Client: A leucine in one of the target's loops lies against several side chains of my helical minibinder. The target is listed as pancreas/duodenum homeobox protein 1, from bacteria.

Target sequence: MISINRLSEIFSKNTLNKIFPPDRTDLFFEALLGDASEGAYDLRLLFQGADKNVLHFAFELQERPGHCLVCSLTYGLPHVFSKHPIINVDGIVNQIKEKIGENIKVTSWSLERTIQQTKNIHIIPLTITLDQPIGT

Starting binder: GPYKEELWILIEALLIQIRFDLRRRRVSRRLRREVEDFLREAQRLLDEDPGGVPDRRAEEILETLRQFLRRVKASN

The two are predicted to dock like this:
Amino acid sequence: MISINRLSEIFSKNTLNKIFPPDRTDLFFEALLGDASEGAYDLRLLFQGADKNVLHFAFELQERPGHCLVCSLTYGLPHVFSKHPIINVDGIVNQIKEKIGENIKVTSWSLERTIQQTKNIHIIPLTITLDQPIGT
Amino acid sequence: GPYKEELWILIEALLIQIRFDLRRRRVSRRLRREVEDFLREAQRLLDEDPGGVPDRRAEEILETLRQFLRRVKASN
């Protein structure tokens, strides 16, 4: 049984950057806008913790200098991200599952509604439901 | 295949973004009407049968939406 402390060690910043490389952001904007330099934010994957049988991750949208994050509609992004081959949430969840190890299965995942943490930072929560609870 | 689904995901993303920008920006009546008419048609295709739209047509819609977004963002 995996403890919360071990999950924090497994899902380090370096591990998350391998699962979702931050430079994938420019690929996303090139596909969406035709020009990556028009993108208003940088993306990265965060691990926020676990509770019972749920893992809490998030996409952090950090405003780029000279751009306007609020002017970029991020509240529609959960729908877009859930389907988008460059973001590839299914691939992210599969890599997370592999890090947790065998005998634990992912039953579902979802992207939740975008949260504005500051005017320069928005968060899109990614919840992953397991078939077993996380040990304390 | 996967390319067609990717085009329509991008089209949907742009439809959402352009509608948001239209509400926030001061866009001329002529540009607003032109954009809204195009958004309505693109949305209809997305809702009814995107798979029945030839890839070249979908690519043209995507590029047109990119251009509209740039014009709307250039407005105050």
């Amino acid at each position: 049984m995996i403890s919360i402390n071990r999950l924090s060690e497994i899902f380090s910043k370096n591990t998350l950057n391998k699962i979702f490389p931050p430079d994938r952001t420019d690929l996303f904007f090139e596909a969406l806008l035709g020009d990556a330099s028009e993108g208003a934010y940088d993306l990265r994957l965060l691990f926020q913790g676990a509770d019972k049988n749920v893992l809490h991750f998030a996409f952090e949208l950090q405003e780029r200098p000279g751009h306007c994050l609020v002017c970029s509609l991020t509240y529609g992004l959960p729908h877009v991200f859930s389907k988008h081959p460059i973001i590839n949430v299914d691939g992210i969840v599969n890599q997370i599952k592999e890090k947790i190890g065998e005998n634990i299965k992912v039953t579902s995942w979802s992207l939740e509604r975008t949260i504005q943490q500051t005017k320069n930072i928005h968060i899109i929560p990614l919840t992953i439901t397991l078939d077993q609870p996380i040990g304390t | 295949g996967p390319y067609k689904e990717e085009l329509w995901i991008l089209i949907e993303a742009l439809l959402i973004q352009i509608r948001f920008d239209l509400r926030r920006r001061r866009v001329s009546r002529r540009l607003r009407r032109e954009v809204e008419d195009f958004l309505r048609e693109a949305q209809r295709l997305l809702d009814e049968d995107p798979g029945g739209v030839p890839d070249r047509r979908a690519e043209e819609i995507l590029e047109t939406l990119r251009q509209f977004l740039r014009r709307v963002k250039a407005s105050n």

Consultant: That is the target's Leu73. Binder helix 1 runs past it, the target's Leu32 and its His79 to Pro85 stretch, while helix 3 reaches the target's Ala31 to Glu38. All structures and binding outcomes here come from computation, and none from measurement. Each round edits the parent, the best binder so far.

Client: What do Glu6Met and Asp21Gln, in helix 1, do?

Consultant: They are expected to enhance affinity, and become part of the parent. Met6 rests on the target's Pro85, as glutamate did. Asp21 only grazed the target's Cys71, whereas the longer glutamine hydrogen-bonds to its backbone. Either edit could be responsible.

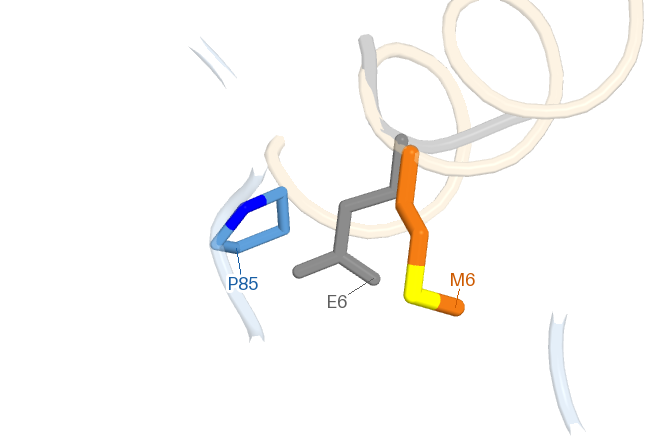
Glu6Met beside Pro85, with the old side chain gray, the new one orange and target residues blue. The close-ups each come from a single predicted structure, whose polar contacts are dashed; the text counts only contacts that most of the models share.

Client: And Leu14Met in helix 1 with Arg70Gln in helix 3?

Consultant: Predicted affinity is far lower, with no reliable binding arrangement. In the parent, Leu14 lies against the target's Leu32, and Arg70 bonds to the target's Leu33 backbone and Glu38. Neutral glutamine cannot form that salt bridge to Glu38.

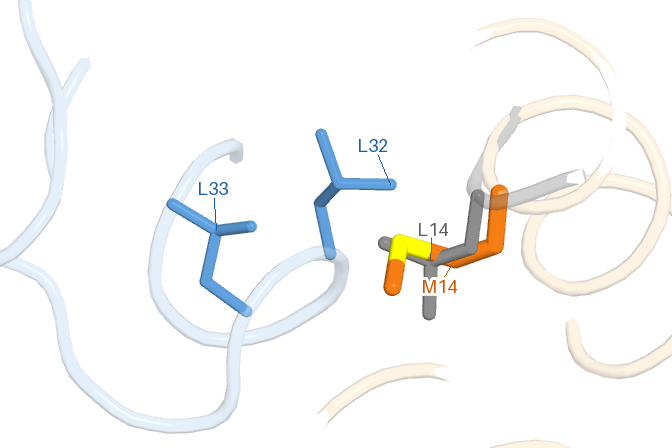
Leu14Met with target Leu32 and Leu33.

Client: What about Leu10Tyr and Glu12Asn, both in helix 1?

Consultant: These are predicted to be very damaging, and the binder's placement becomes uncertain. Tyrosine may crowd the target's Ala31 and Leu32, where Leu10 sits. Asparagine lacks the charge and reach of Glu12, which bonds to the target's His79 and Lys83.

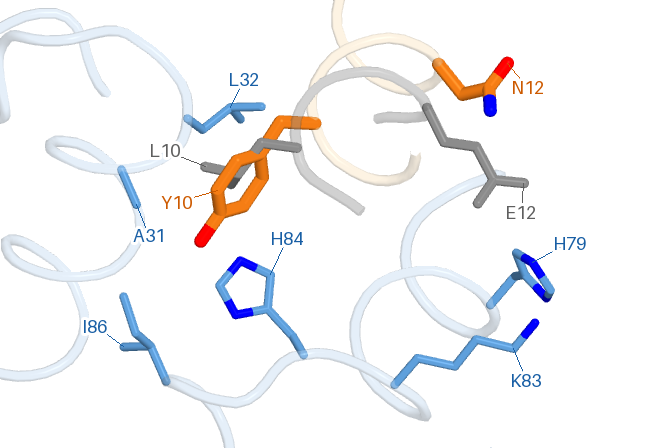
Leu10Tyr and Glu12Asn with target Ala31, Leu32, His79 and Lys83.

Client: How do Arg24Ile in helix 1 and Arg66Asn in helix 3 fare?

Consultant: They are expected to reduce affinity sharply, leaving no convincing complex. Arg24 only brushes the target, but Arg66 hydrogen-bonds to the backbone of target Ala31 and Leu32 and lies along Leu33 and Gly34. Asparagine is probably too short for that.

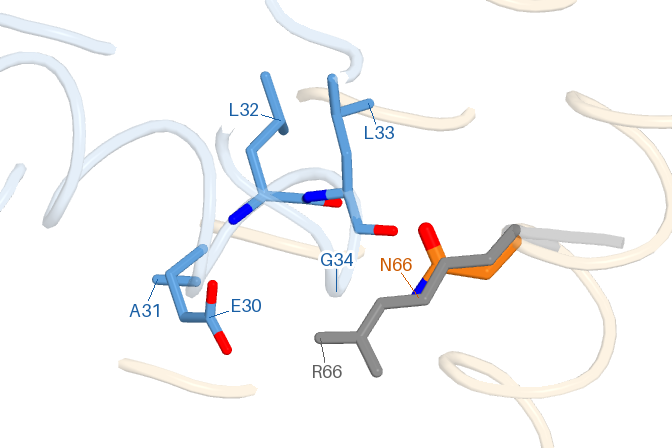
Arg66Asn with target Glu30 through Gly34.

Client: Ala13Lys in helix 1, plus Leu69Glu in helix 3?

Consultant: Predicted affinity is much lower, without a dependable docking. Ala13 faces the target's Val80 and Leu69 skims its Leu33, so both edits put charge beside hydrophobic surface, a plausible cost.

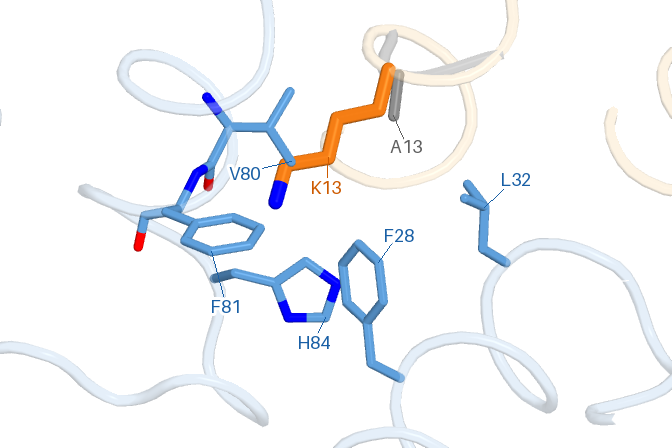
Ala13Lys overlaid on the parent's pose, near target Leu32, Val80 and Phe81.

Client: What happens with Leu14Tyr and Gln21Ile?

Consultant: The pair is predicted to be severely damaging, and no clear binding mode emerges. Isoleucine's side chain cannot hydrogen-bond to the target's Cys71, and tyrosine may fit against its Leu32 less well than leucine.

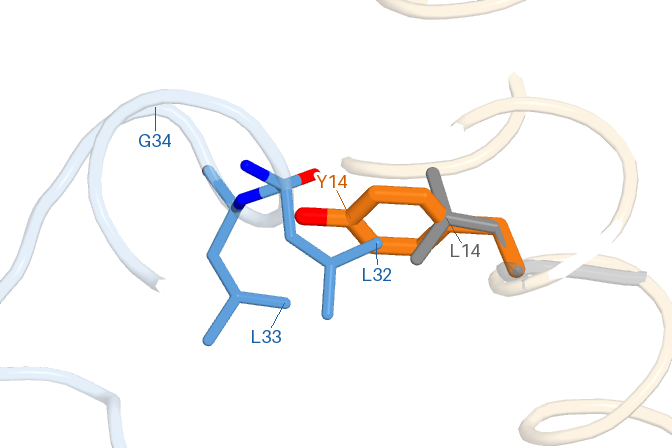
Leu14Tyr overlaid on the parent's pose, near target Leu32, Leu33 and Gly34.

Client: And Leu10Ile with Arg66Pro?

Consultant: Predicted affinity is far lower, and the model cannot settle on a placement. Proline removes Arg66's hydrogen bonds and may distort helix 3. Isoleucine changes the shape facing the target's Ala31 and Leu32.

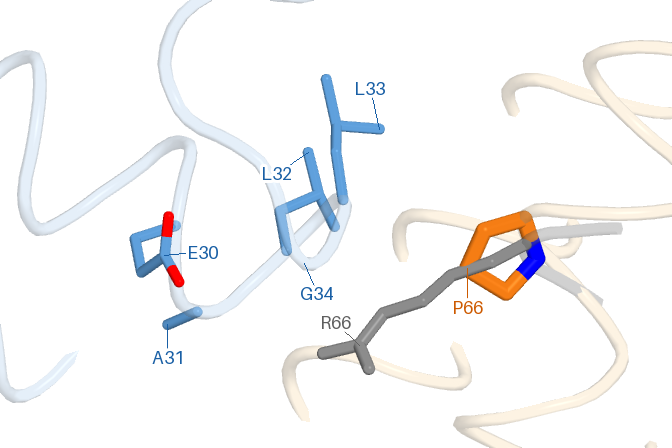
Arg66Pro overlaid on the parent's pose, near target Glu30 through Gly34.

Client: What of Arg24Lys and Arg70Tyr?

Consultant: They are expected to reduce affinity. Neither new residue keeps a steady hold on the target. Arg70's bonds to the target's Leu33 and Glu38 disappear, and binder Phe20 slips off the target's Ser72.

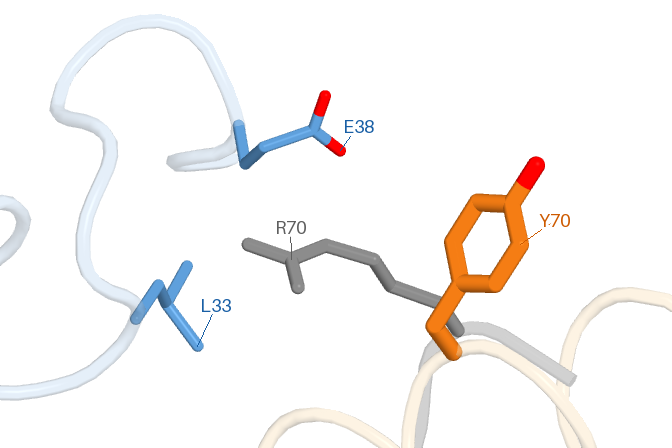
Arg70Tyr with target Leu33 and Glu38.

Client: How about Ile16Arg and Gln17Glu, in helix 1?

Consultant: Predicted affinity is far higher, so both carry forward. Position 16 trades packing on the target's Leu73 for packing and a hydrogen bond at its His79. Glu17 keeps glutamine's bond to the Leu73 backbone and also nestles against that residue. Their shares of the gain cannot be separated.

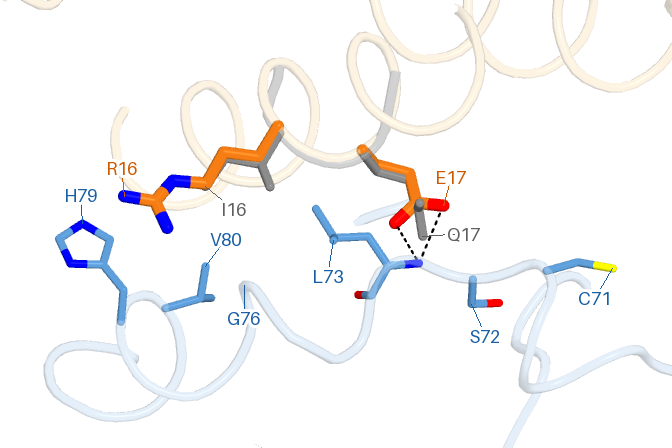
Ile16Arg and Gln17Glu with target Leu73, Gly76 and His79.

Client: And Ile9Leu with Leu10Asn, in the same helix?

Consultant: They are predicted to be highly advantageous, and join the parent. Asn10 still touches the target's Leu32 but adds hydrogen bonds to its Ala31 backbone and His84, suggesting this spot suits a small polar group. Leu9 keeps the target's Lys83 and leaves His84, which binder Met6 picks up. The gain comes despite Glu12 losing its salt bridge and Arg16 its packing on the target's His79.

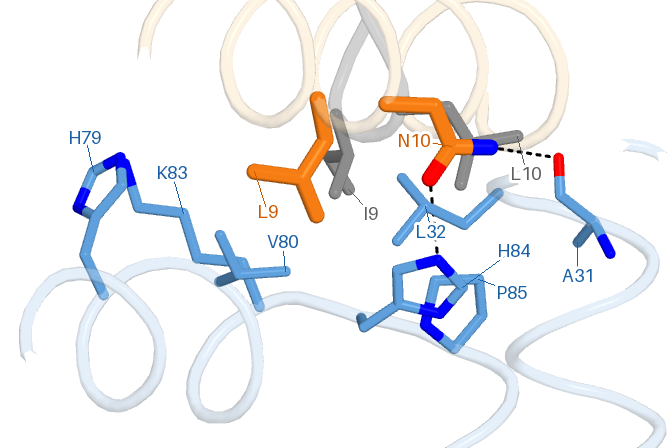
Leu10Asn and Ile9Leu with target Ala31, Leu32, Lys83 and His84.

Client: What do Phe20His in helix 1 and Arg66Leu do?

Consultant: They are expected to reduce affinity greatly, with no trustworthy pose. Phe20 covers the target's Cys71, Ser72 and Leu73, and histidine is smaller and more polar. Leucine cannot supply Arg66's hydrogen bonds.

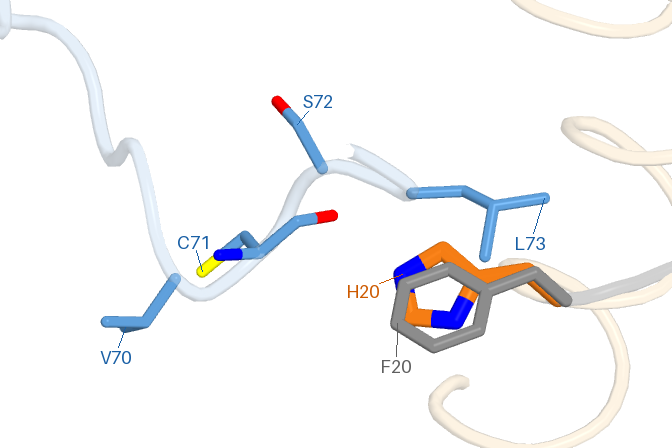
Phe20His overlaid on the parent's pose, near target Val70 through Leu73.

Client: Arg66Lys together with Arg70Asn?

Consultant: Predicted affinity is much lower. Lys66 touches the target's Leu33 but loses the backbone bonds, so positive charge alone seems unable to reproduce arginine's grip. Asn70 has no lasting contact, giving up the target's Leu33 and Glu38.

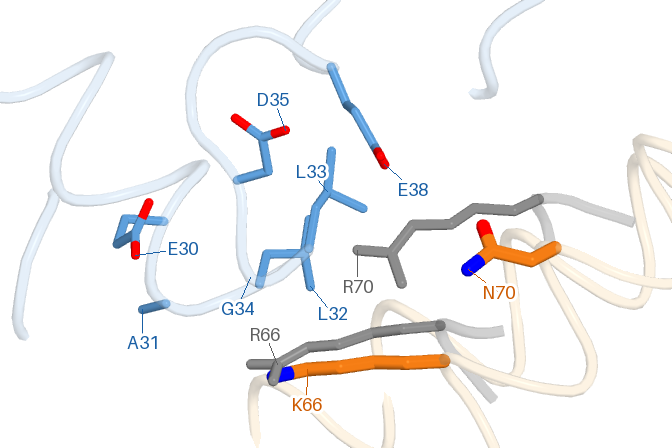
Arg66Lys and Arg70Asn with target Ala31 through Gly34 and Glu38.

Client: What about Glu12Asp and Arg16Gln?

Consultant: These are predicted to be tolerated, with little change, and the parent stays. The shorter Asp12 loses the hydrogen bond to the target's His79. Arg16 only grazes the target in this parent, as does Gln16. Neither position appears critical now.

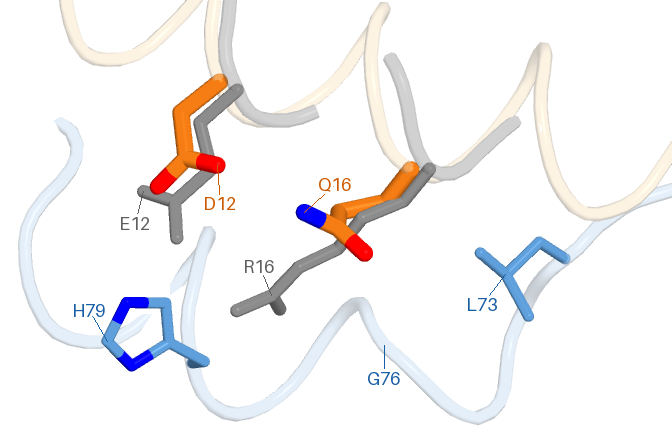
Arg16Gln and Glu12Asp with target Leu73, Gly76 and His79.

Client: And Asn10Leu with Phe20Leu?

Consultant: Together they are predicted to be very damaging. Leu10 packs against the target's Ala31 and Leu32 without asparagine's hydrogen bonds. Leu20 keeps the target's Leu73 but loses Cys71 and Ser72. New contacts from binder Glu17 and Arg24 apparently do not compensate.

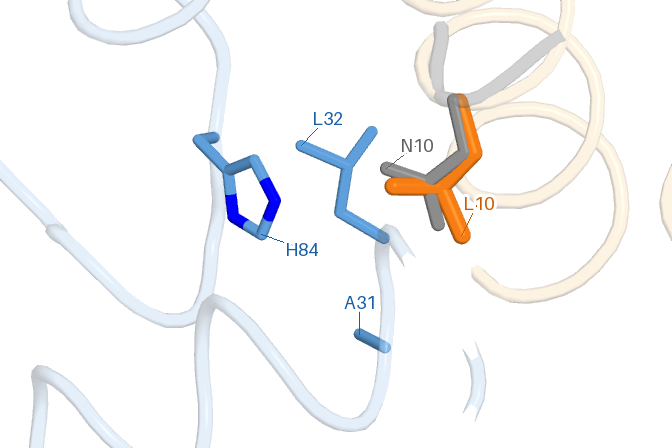
Asn10Leu with target Ala31, Leu32 and His84.

Client: How do Phe20Asp and Arg66Ala fare?

Consultant: Predicted affinity is far lower, and the complex is poorly defined. Aspartate puts charge where the ring covered the target's Cys71 to Leu73, and alanine removes Arg66's backbone bonds.

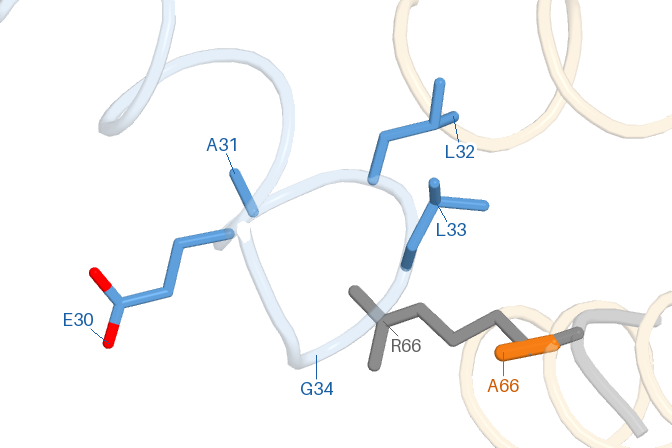
Arg66Ala with target Glu30 through Gly34.

Client: What of Ala13Leu and Arg70Ala?

Consultant: They are expected to leave affinity about the same, so the parent is kept. Ala13 hardly reached the target, while leucine presses on its Leu32, Leu77 and Val80. Ala70 loses the target's Leu33 and Glu38. Added hydrophobic packing may offset that loss, though neither edit is tried alone.

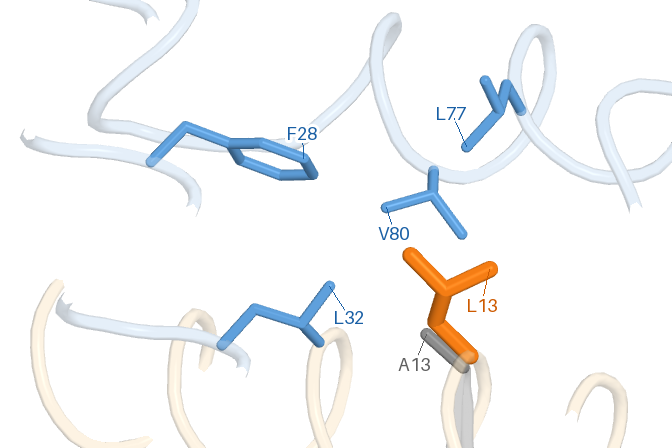
Ala13Leu with target Phe28, Leu32, Leu77 and Val80.

Client: And Glu17Val with Arg70His?

Consultant: These are expected to reduce affinity substantially. Valine loses the bond to the target's Leu73 backbone, and Phe20 leaves its Ser72. His70 merely brushes the target's Glu38, with no salt bridge or bond to Leu33.

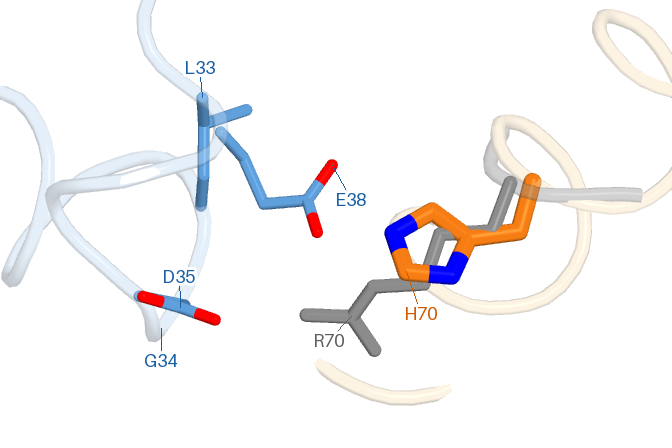
Arg70His with target Leu33, Gly34, Asp35 and Glu38.

Client: What about Asn10Leu with Leu62Ser, in helix 3?

Consultant: Predicted affinity is much lower. Leu10 retains only packing on the target's Leu32, and Ser62 drops leucine's light contact with target Ala31 and Leu32. Binder Arg66 also loses its backbone bonds, so these neighbors may help position it.

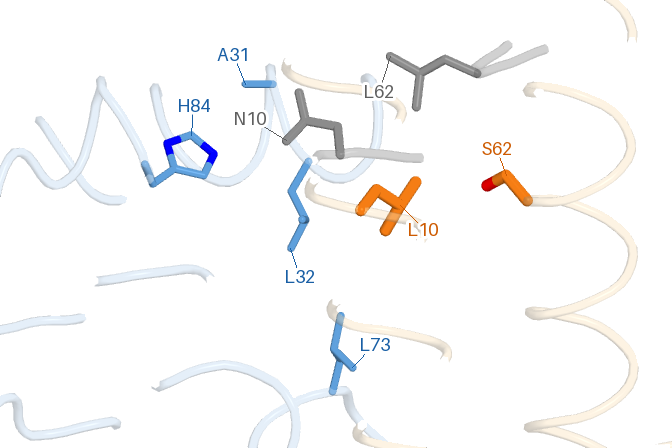
Asn10Leu and Leu62Ser with target Ala31, Leu32 and His84.

Client: Which design comes out best overall?

Consultant: The one carrying Glu6Met, Ile9Leu, Leu10Asn, Ile16Arg, Gln17Glu and Asp21Gln. Its predicted affinity is far higher than at the start, and its interface is confidently modelled.

Final binder: GPYKEMLWLNIEALLREIRFQLRRRRVSRRLRREVEDFLREAQRLLDEDPGGVPDRRAEEILETLRQFLRRVKASN

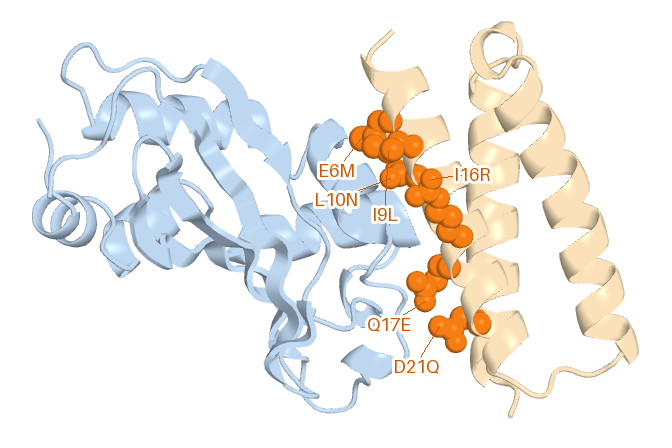
The final complex, target pale blue and binder pale orange, with changed side chains as orange spheres.

Client: So what does this target want?

Consultant: The predictions favor hydrogen bonds to its exposed backbone, with hydrophobic packing alongside. Binder Asn10 and Arg66 engage the target's Ala31 and Leu32, with Asn10 also reaching His84. Binder Glu17 and Gln21 bond to the target's Leu73 and Cys71, under which Phe20 spreads its ring. Binder Leu14 covers the target's Leu32, and Met6 and Leu9 line its Lys83 to Ile86 stretch. Arg70 pairs with the target's Glu38, though its loss is tolerated alongside Leu13. Binder positions 12 and 16 look more forgiving.

Since edits come in pairs, individual blame is inferred, but the predictions argue against replacing Arg66, Phe20 or Leu14, putting hydrophobic side chains at 10, 17 or 21, and adding charge at 13 and 69.